# Tuning a minibinder against an HTH arsR-type domain-containing protein

The surface this binder covers centres on a β-strand, flanked by glutamate-rich loops and by helices that present both charged and hydrophobic side chains. It belongs to an HTH arsR-type domain-containing protein from the Microgenomates group.

Target sequence: MLRQLFVSKVRVKLLKTYFANPDKPRYGRQLSRLLGEQINAIRRELDNLKTIGLLESEKRGNRIYFYLNKDFIHYEALLLLVLKTTGLGKAIIDNQSRLGKVKWVFFSKNFAQNLPGEEEEIDMFLVGEIIMPELSALVVQEEKSRGREINYSVMDEAEFRFRYSGKDPFLTRLLMLPRFTILGNEDHLLN

Starting binder sequence: MDDDLTALLAEDDTDENGNPVRYVIFRTDDGRYIAEYASADGSGVNRAVSPRLEFALNFLERVR

Predicted complex (target, then binder):
């Protein structure tokens, strides 16, 4: 999907790289080695992304480091686009029928940004009739890719509706946390 | 060669409205813990999965 939306192969690689670890600054030669692209192509695209305000730069010794500007007006929209087109988010979207009847999928803000959460934080919350072994298989692949363990919760739709209508403290607190909707229509939460 | 999973915790209880509920923790083959909270009143099932037993135990306390 990203390759069809963006003509530049280098730009797609940069978006995926930066949004996989949003807090990590990187320099041109490092990215050239990591991505297997010519240094001049990397520098051109870094400058393009800096010009629009997505990246900022800072000189550290003899290198110029580029890093994501989290105040960029489209930061969360681009993060969500990458989350839905790579990794676990893409895997869930592409395998919905294999997972059962998936109604909603949410990522915590920390999980979306590949940041450690609070000790008891739920990284991913699913609502639906979920075939747990199929979901577990997808989560295991993501754990290998990220190099961390993933805590997740699954609630069937009947339980969700019961708790939502009753203003259950657990669900109320969970839904007040910042999150990214990977799958599902949030307008239907009110219905 | 034993395929049976034995619950580490299994209890019958009642929710705050007096409806019967059951909560269970069991360990998967790959070393994860699944916590299940199930209501018999037709409200369904709520599950959490974690490699940490403490997470599974705390989840059950939070959803009760």
């Amino acid at each position: 999907m990203l390759r069809q939306l963006f003509v530049s192969k280098v730009r797609v690689k940069l978006l995926k790289t930066y949004f996989a670890n949003p807090d990590k600054p990187r320099y041109g030669r490092q990215l050239s080695r990591l991505l297997g692209e010519q240094i001049n192509a990397i520098r051109r695209e870094l400058d393009n992304l800096k010009t629009i305000g997505l990246l900022e730069s800072e000189k550290r010794g003899n290198r110029i480091y580029f890093y994501l500007n989290k105040d960029f007006i489209h930061y969360e929209a681009l993060l969500l686009l990458v989350l839905k087109t790579t990794g676990l988010g893409k895997a869930i979207i592409d395998n919905q029928s294999r997972l059962g009847k998936v109604k909603w999928v949410f990522f915590s803000k920390n999980f979306a940004q590949n940041l450690p959460g609070e000790e008891e934080e739920i990284d991913m919350f699913l609502v639906g009739e979920i075939i747990m072994p199929e979901l577990s298989a997808l989560v295991v692949q993501e754990e290998k890719s990220r190099g961390r363990e993933i805590n997740y919760s699954v609630m069937d739709e009947a339980e969700f509706r019961f708790r939502y209508s009753g203003k259950d403290p657990f669900l109320t607190r969970l839904l007040m946390l910042p999150r990214f909707t990977i799958l599902g229509n949030e307008d239907h939460l009110l219905n | 060669m034993d395929d049976d999973l034995t619950a580490l915790l299994a209890e019958d209880d009642t929710d705050e409205n007096g409806n019967p509920v059951r909560y269970v923790i069991f360990r998967t083959d790959d070393g994860r813990y699944i916590a299940e909270y199930a209501s018999a009143d037709g409200s369904g099932v709520n599950r959490a999965v974690s490699p940490r037993l403490e997470f599974a135990l705390n989840f059950l306390e939070r959803v009760r």

The 64-residue binder pairs its fourth strand with the target's Tyr152 to Asp156 and lays its helix against the target's Glu120 and Phe170. Throughout, residues numbered above 100 are the target's, and the rest are the binder's. Every structure and outcome here comes from computation rather than experiment. Each mutant is built on and compared with the current lead, initially the starting design.

## Arg32→Phe and Phe55→Met

This mutant and the starting design bind about equally: true or false? False; the mutant is predicted to bind far worse.

Arg32 forms a salt bridge with Glu143, while Phe55 rests against Glu120 and Asn151. Removing both the charge and the ring plausibly costs those contacts, but the mutant cannot be placed reliably on the target.

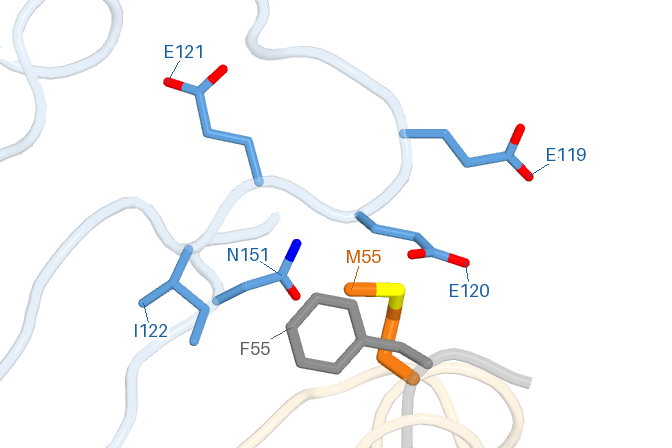
Phe55→Met, with the old side chain gray, the new one orange, and target residues including Glu120, Ile122 and Asn151 blue. Each close-up shows one of several predicted models, with close polar atoms joined by dashes; a bond that most other predictions lack is treated as absent in the text.

## Ser43→Thr and Arg47→Pro

In what direction, if any, would these substitutions move binding? Sharply downward, by prediction.

Position 43 has little contact before or after. Pro47 still meets Met132 and the target strand, but nearby Val45 loses its backbone hydrogen bonds to Asp156. Proline suits β-strands poorly and may distort the pairing.

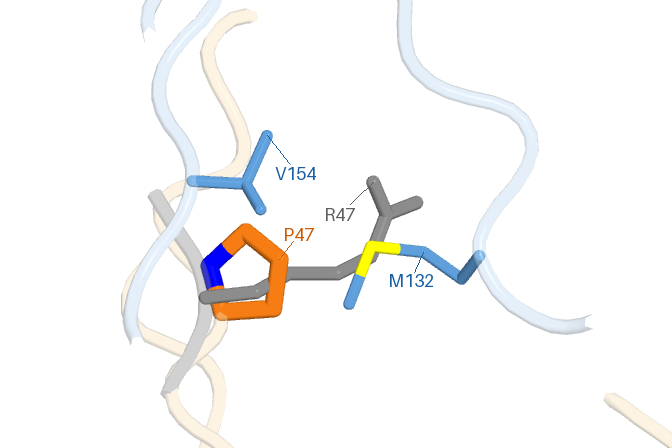
Arg47→Pro beside the target's Met132 and Val154.

## Pro51→Arg and Phe55→Ser

What's the verdict on this pair? Unfavourable, with weaker predicted binding.

Arg51 adds a salt bridge to Glu143, and Ser55 hydrogen-bonds to Glu120. However, the ring's packing disappears, and Arg52 loses its salt bridges to Glu119 and Glu120. The new polar contacts apparently fail to repay these losses.

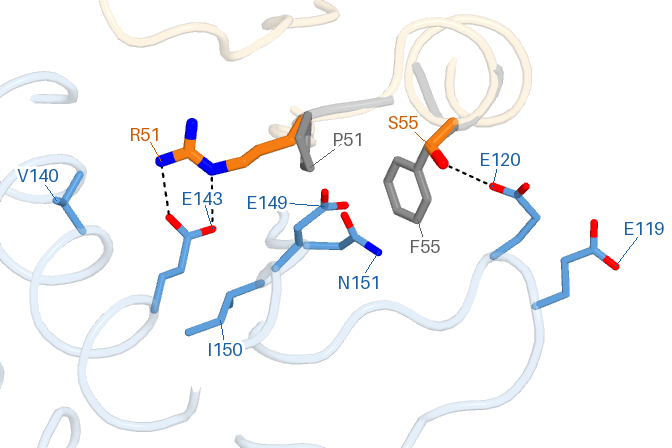
Pro51→Arg and Phe55→Ser near the target's Glu120, Glu143, Glu149 and Asn151.

## Asn17→Arg, Gly44→Ala and Arg47→Ile

Is this mutant likely to gain or lose affinity? It is predicted to gain, and becomes the current lead.

Where Asn17 only grazes Phe162, Arg17 lies against it and forms a salt bridge with Glu159. Ile47 preserves the Met132 contact and backbone hydrogen bonds, with a branched side chain well suited to a strand. Ala44 makes no lasting contact. Both the charge pair and a steadier strand could contribute.

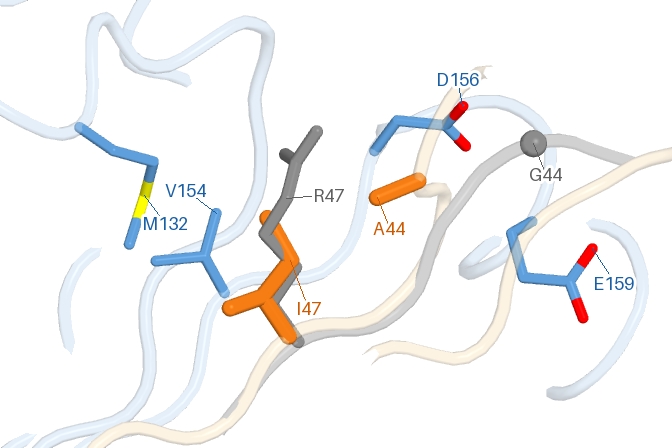
Arg47→Ile and Gly44→Ala with the target's Met132, Val154, Asp156 and Glu159.

## Arg52→Asp and Arg62→Phe

True or false: this mutant binds about as well as the current lead? False; its computed binding is much weaker.

Arg52 pairs with Glu119 and Glu120, whereas Asp52 holds neither and brings negative charge toward an acidic loop. Phe62 touches Phe170 and Arg173 but gives up arginine's hydrogen bond to the Glu120 backbone. Both substitutions probably loosen the hold on that loop.

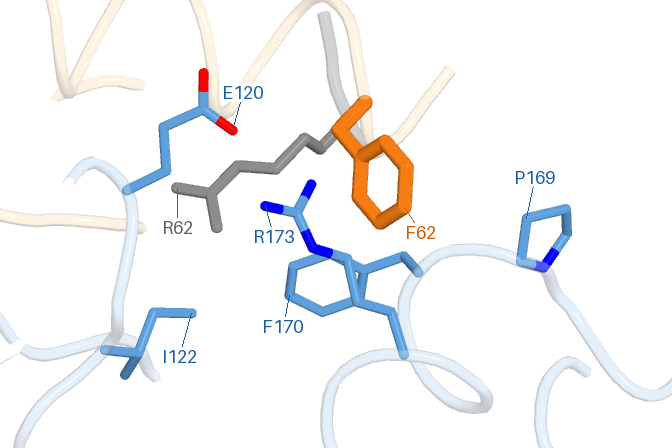
Arg62→Phe near the target's Glu120, Phe170 and Arg173.

## Phe55→His, Arg62→Val and Val63→His

Which way, if at all, would these three move binding? Steeply downward in the prediction.

In the current lead, Phe55 covers Glu120, Ile122 and Asn151, while Arg62 and Val63 meet Phe170. No dependable bound arrangement emerges for the mutant, so it is only an inference that polar histidines suit this face of the helix poorly.

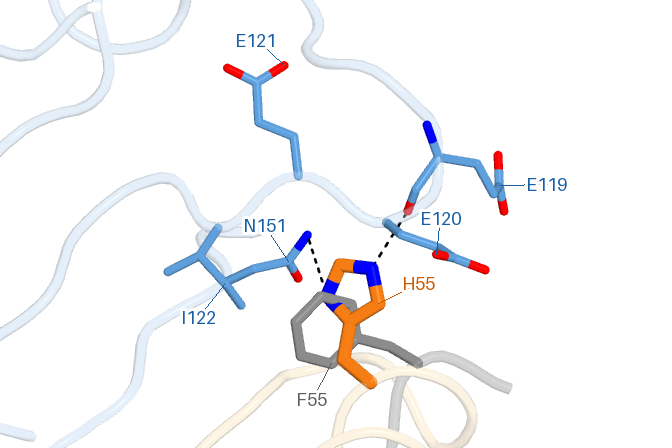
Phe55→His beside the target's Glu120, Ile122 and Asn151.

## Arg32→Ile, Ile47→Ala and Val49→Thr

What's the verdict on this trio? Strongly unfavourable for predicted binding.

The substitutions remove the charge that pairs with Glu143, shorten the side chain against Met132 and put a hydroxyl where Val49 meets Tyr152. Any of these could hurt, and the modelled complex is too uncertain to distinguish them.

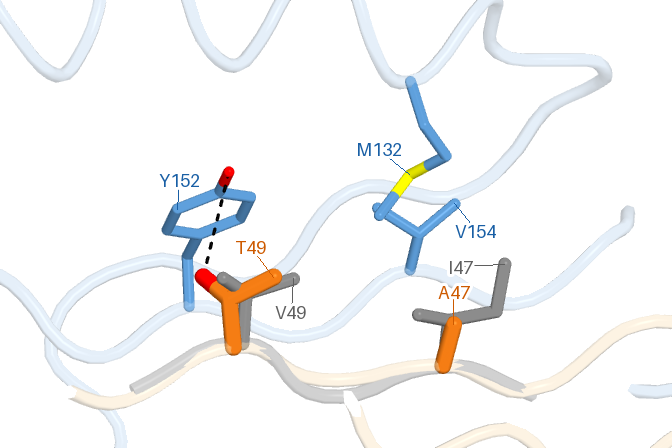
Val49→Thr and Ile47→Ala with the target's Met132, Tyr152 and Val154.

## Phe55→His and Asn58→Arg

Would you expect this mutant to gain or lose affinity? It is predicted to lose a great deal.

Phe55 and Asn58 both lean on Glu120, and Asn58 also hydrogen-bonds to it. Arginine might seem a natural partner for that glutamate, yet the mutant finds no convincing placement. Every mutant so far that replaces Phe55 fares poorly, although none changes it alone.

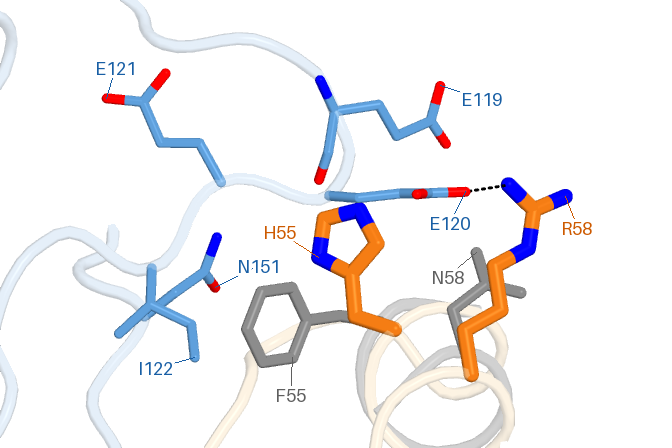
Phe55→His and Asn58→Arg near the target's Glu120, Ile122 and Asn151.

## Ile47→Val and Asn58→Leu

These substitutions leave binding about the same: true or false? False; predicted binding weakens.

Val47 keeps isoleucine's contacts. Leu58 cannot form asparagine's hydrogen bond and scarcely reaches Glu120, while Arg62 leaves Phe170 and sits near the like-charged Arg173. The contacts point more toward the helix than the strand as the cause.

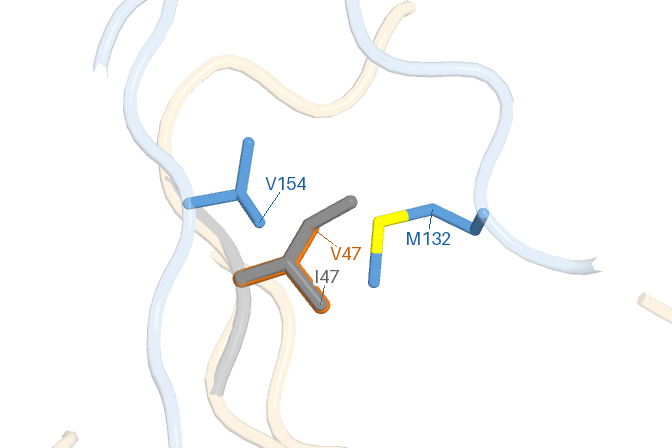
Ile47→Val beside the target's Met132 and Val154.

## Glu16→Ala and Pro51→Arg

In what direction, if any, does this pair move binding? Upward, by prediction, and the mutant becomes the current lead.

Glu16 sits close to the target's Asp168, so alanine probably relieves a repulsion. Arg51 touches Glu149 as proline does, while adding positive charge near acidic residues. Its earlier appearance in a losing mutant shows why a substitution should not be dismissed on one combination.

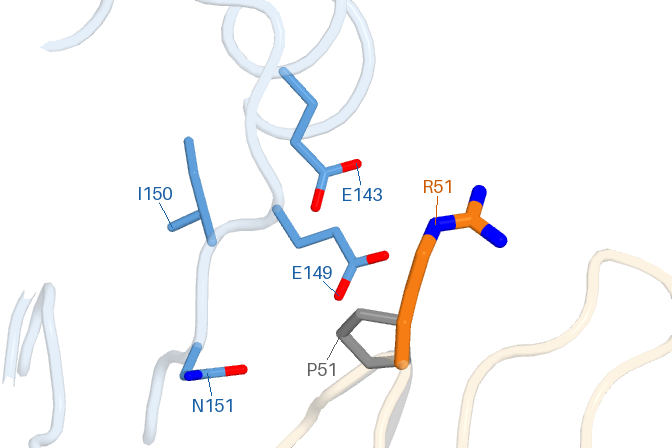
Pro51→Arg near the target's Glu143 and Glu149.

## Val49→Phe and Arg51→Ser

What's the verdict here? Unfavourable: modelled binding is weaker.

Phe49 keeps the Tyr152 contacts and also reaches Met132, while Ser51 adds a hydrogen bond to Glu149. These gains do not explain the decline, which might reflect a crowded ring or the lost positive charge.

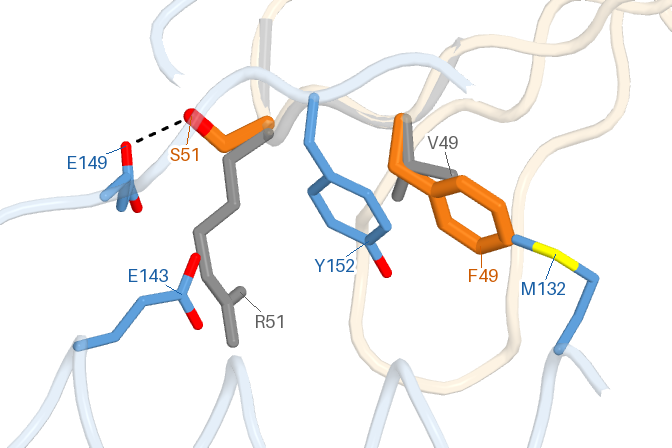
Val49→Phe and Arg51→Ser with the target's Met132, Glu149 and Tyr152.

## Ala48→Asn and Val49→Gln

Is affinity likely to rise or fall with this pair? It is predicted to fall a long way.

Ala48 hardly meets the target, whereas Asn48 hydrogen-bonds to Asn151, Ser153 and the Tyr152 backbone. Gln49 adds its own bond to Tyr152. Meanwhile, Asn46 and Ile47 lose their bonds to Ser153. The new amides may compete with existing partners, and burying polar groups carries the cost of shedding water.

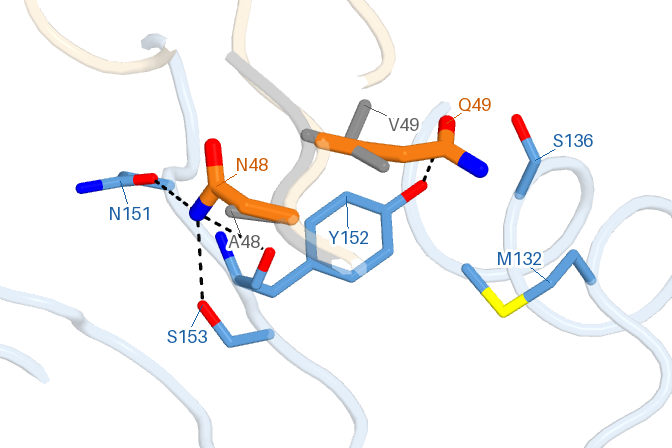
Val49→Gln and Ala48→Asn beside the target's Met132, Asn151, Tyr152 and Ser153.

## Val45→Ile and Arg62→Ile

True or false: this mutant roughly matches the current lead? False; it is predicted to bind worse.

Ile45 retains the backbone bond to Asp156 and the contact with Glu159, but no longer nestles against Asp156. Ile62 rests on Phe170, which Arg62 only brushes in this lead. The contacts give no clear explanation, though losing a positive charge near the acidic loop may matter.

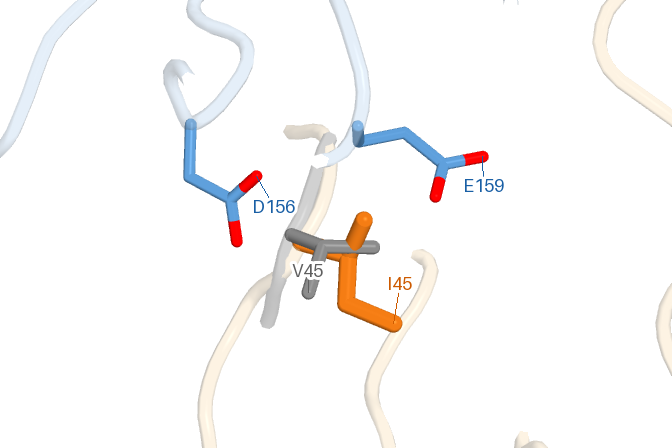
Val45→Ile with the target's Asp156 and Glu159.

## Arg32→His and Arg51→Lys

Which way, if either, does binding move now? Neither; predicted binding stays about level, and the current lead is kept.

His32 replaces the salt bridge to Glu143 with a hydrogen bond, and Lys51 lies against Glu149 as arginine does. Each keeps its partner, which may be why the pair is tolerated.

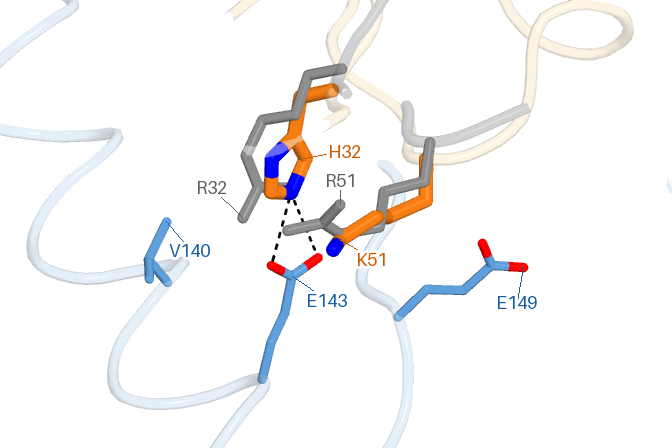
Arg51→Lys and Arg32→His near the target's Val140, Glu143 and Glu149.

## Ser50→Asp and Phe59→Tyr

What's the verdict on these two? Very unfavourable, with much weaker computed binding.

Asp50 still hydrogen-bonds to Asn151. Tyr59 keeps Phe170, reaches Ile122 and bonds to Ser153, so the contacts alone do not account for the drop. An added negative charge facing an acidic target, or a partly buried hydroxyl, could be responsible.

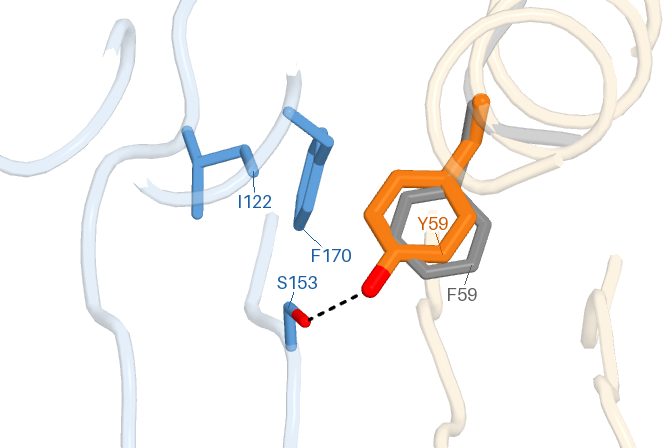
Phe59→Tyr beside the target's Ile122, Ser153 and Phe170.

## Val45→Leu and Asn46→Val

Should this mutant gain or lose affinity? The prediction is a gain, making it the current lead.

Leu45 keeps the backbone bond to Asp156 and the contact with Glu159. Val46 gives up a hydrogen bond to Ser153 but stays against Met155, and Phe59 now settles onto Ile122 and Ser153. A strand-favouring, nonpolar valine may allow closer packing, though its effect cannot be separated from leucine's.

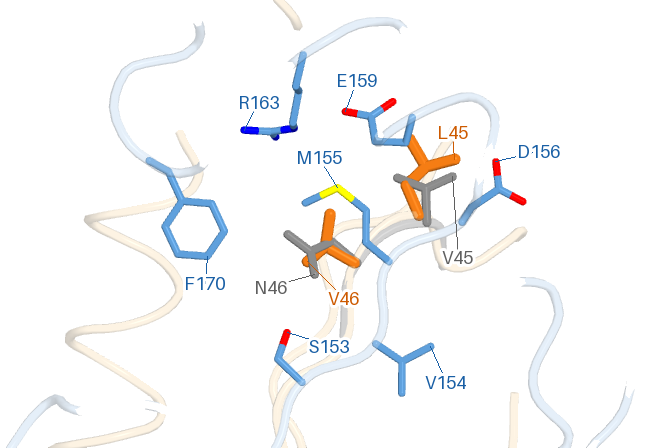
Val45→Leu and Asn46→Val with the target's Ser153, Met155, Asp156 and Glu159.

## Ile47→Gly and Arg62→Tyr

This mutant and the current lead bind about equally: true or false? False; the mutant's predicted binding is weaker.

Gly47 preserves the backbone bonds but has no side chain to offer Met132, and it may loosen the strand. Tyr62 loses the bond to the Glu120 backbone and only skims Phe170. Either loss could contribute.

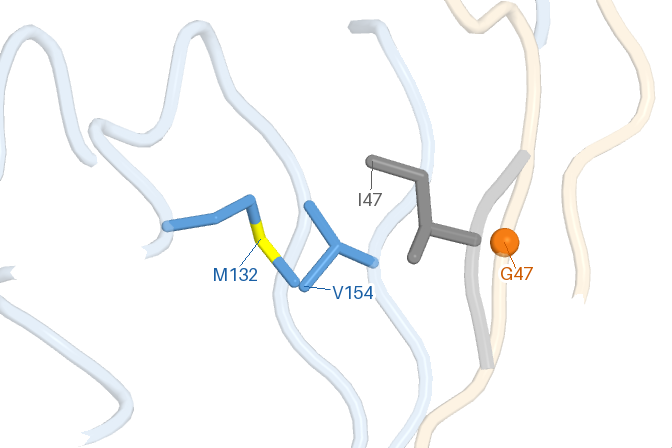
Ile47→Gly beside the target's Met132 and Val154.

## Met1→Tyr, Asp12→Pro and Val63→Ile

In what direction, if any, would these substitutions shift binding? Downward, according to the prediction.

Positions 1 and 12 make no sustained target contact before or after. Ile63 keeps valine's contacts and adds packing against Arg163, so the interface offers little explanation. Proline in the binder's first strand may disturb the fold.

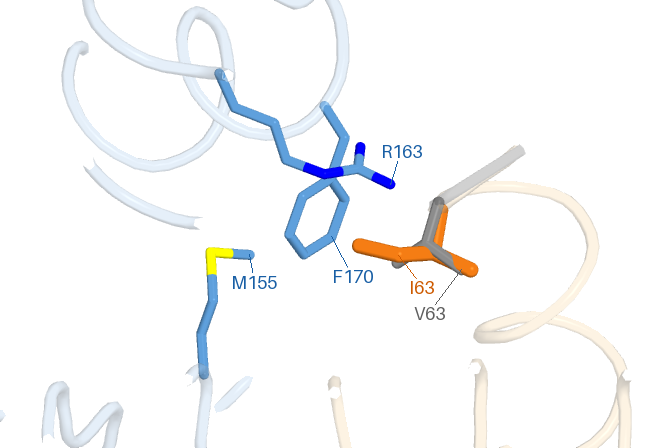
Val63→Ile near the target's Met155, Arg163 and Phe170.

## What this target wants from a binder

The best design overall is the Val45→Leu and Asn46→Val mutant, which also carries Glu16→Ala, Asn17→Arg, Gly44→Ala, Arg47→Ile and Pro51→Arg. It is predicted to bind far better than the starting design, with a confidently modelled interface.

Final binder sequence: MDDDLTALLAEDDTDARGNPVRYVIFRTDDGRYIAEYASADGSALVIAVSRRLEFALNFLERVR

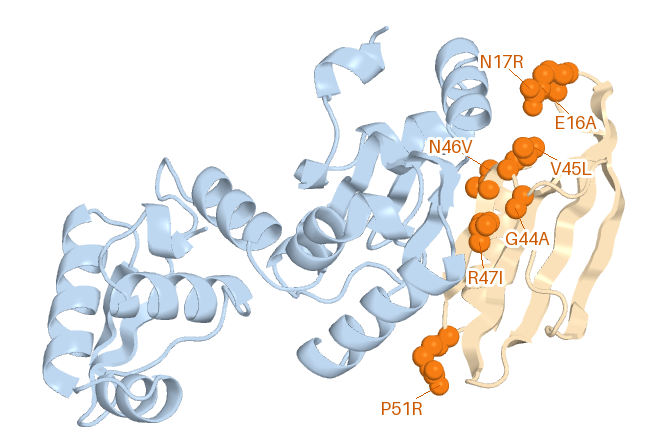
The whole final complex, with the target pale blue, the binder pale orange and side chains that differ from the start as orange spheres.

The predictions favour a largely nonpolar binder strand whose backbone pairs with the target's Tyr152, Val154 and Asp156. Along it, Leu45 meets Glu159, Val46 meets Met155, Ile47 meets Met132 and Val49 meets Tyr152. On the helix, they favour hydrophobic Phe55, Phe59 and Val63 over the patch formed by Ile122 and Phe170.

Around this core, they favour positive or hydrogen-bonding partners for the target's glutamates: Arg17 for Glu159, arginine or histidine at 32 for Glu143, arginine or lysine at 51 for Glu149, Arg52 for Glu119, and Asn58 and Arg62 for Glu120. Small, uncharged residues appear to suit positions 16, 48 and 50.

They discourage acidic side chains near the target's own, proline or glycine in the pairing strand, amides at 48 and 49, and replacing Phe55. Because substitutions always come in groups here, each preference is an inference. Extra contacts alone are a poor guide, since several mutants add hydrogen bonds and still lose predicted affinity.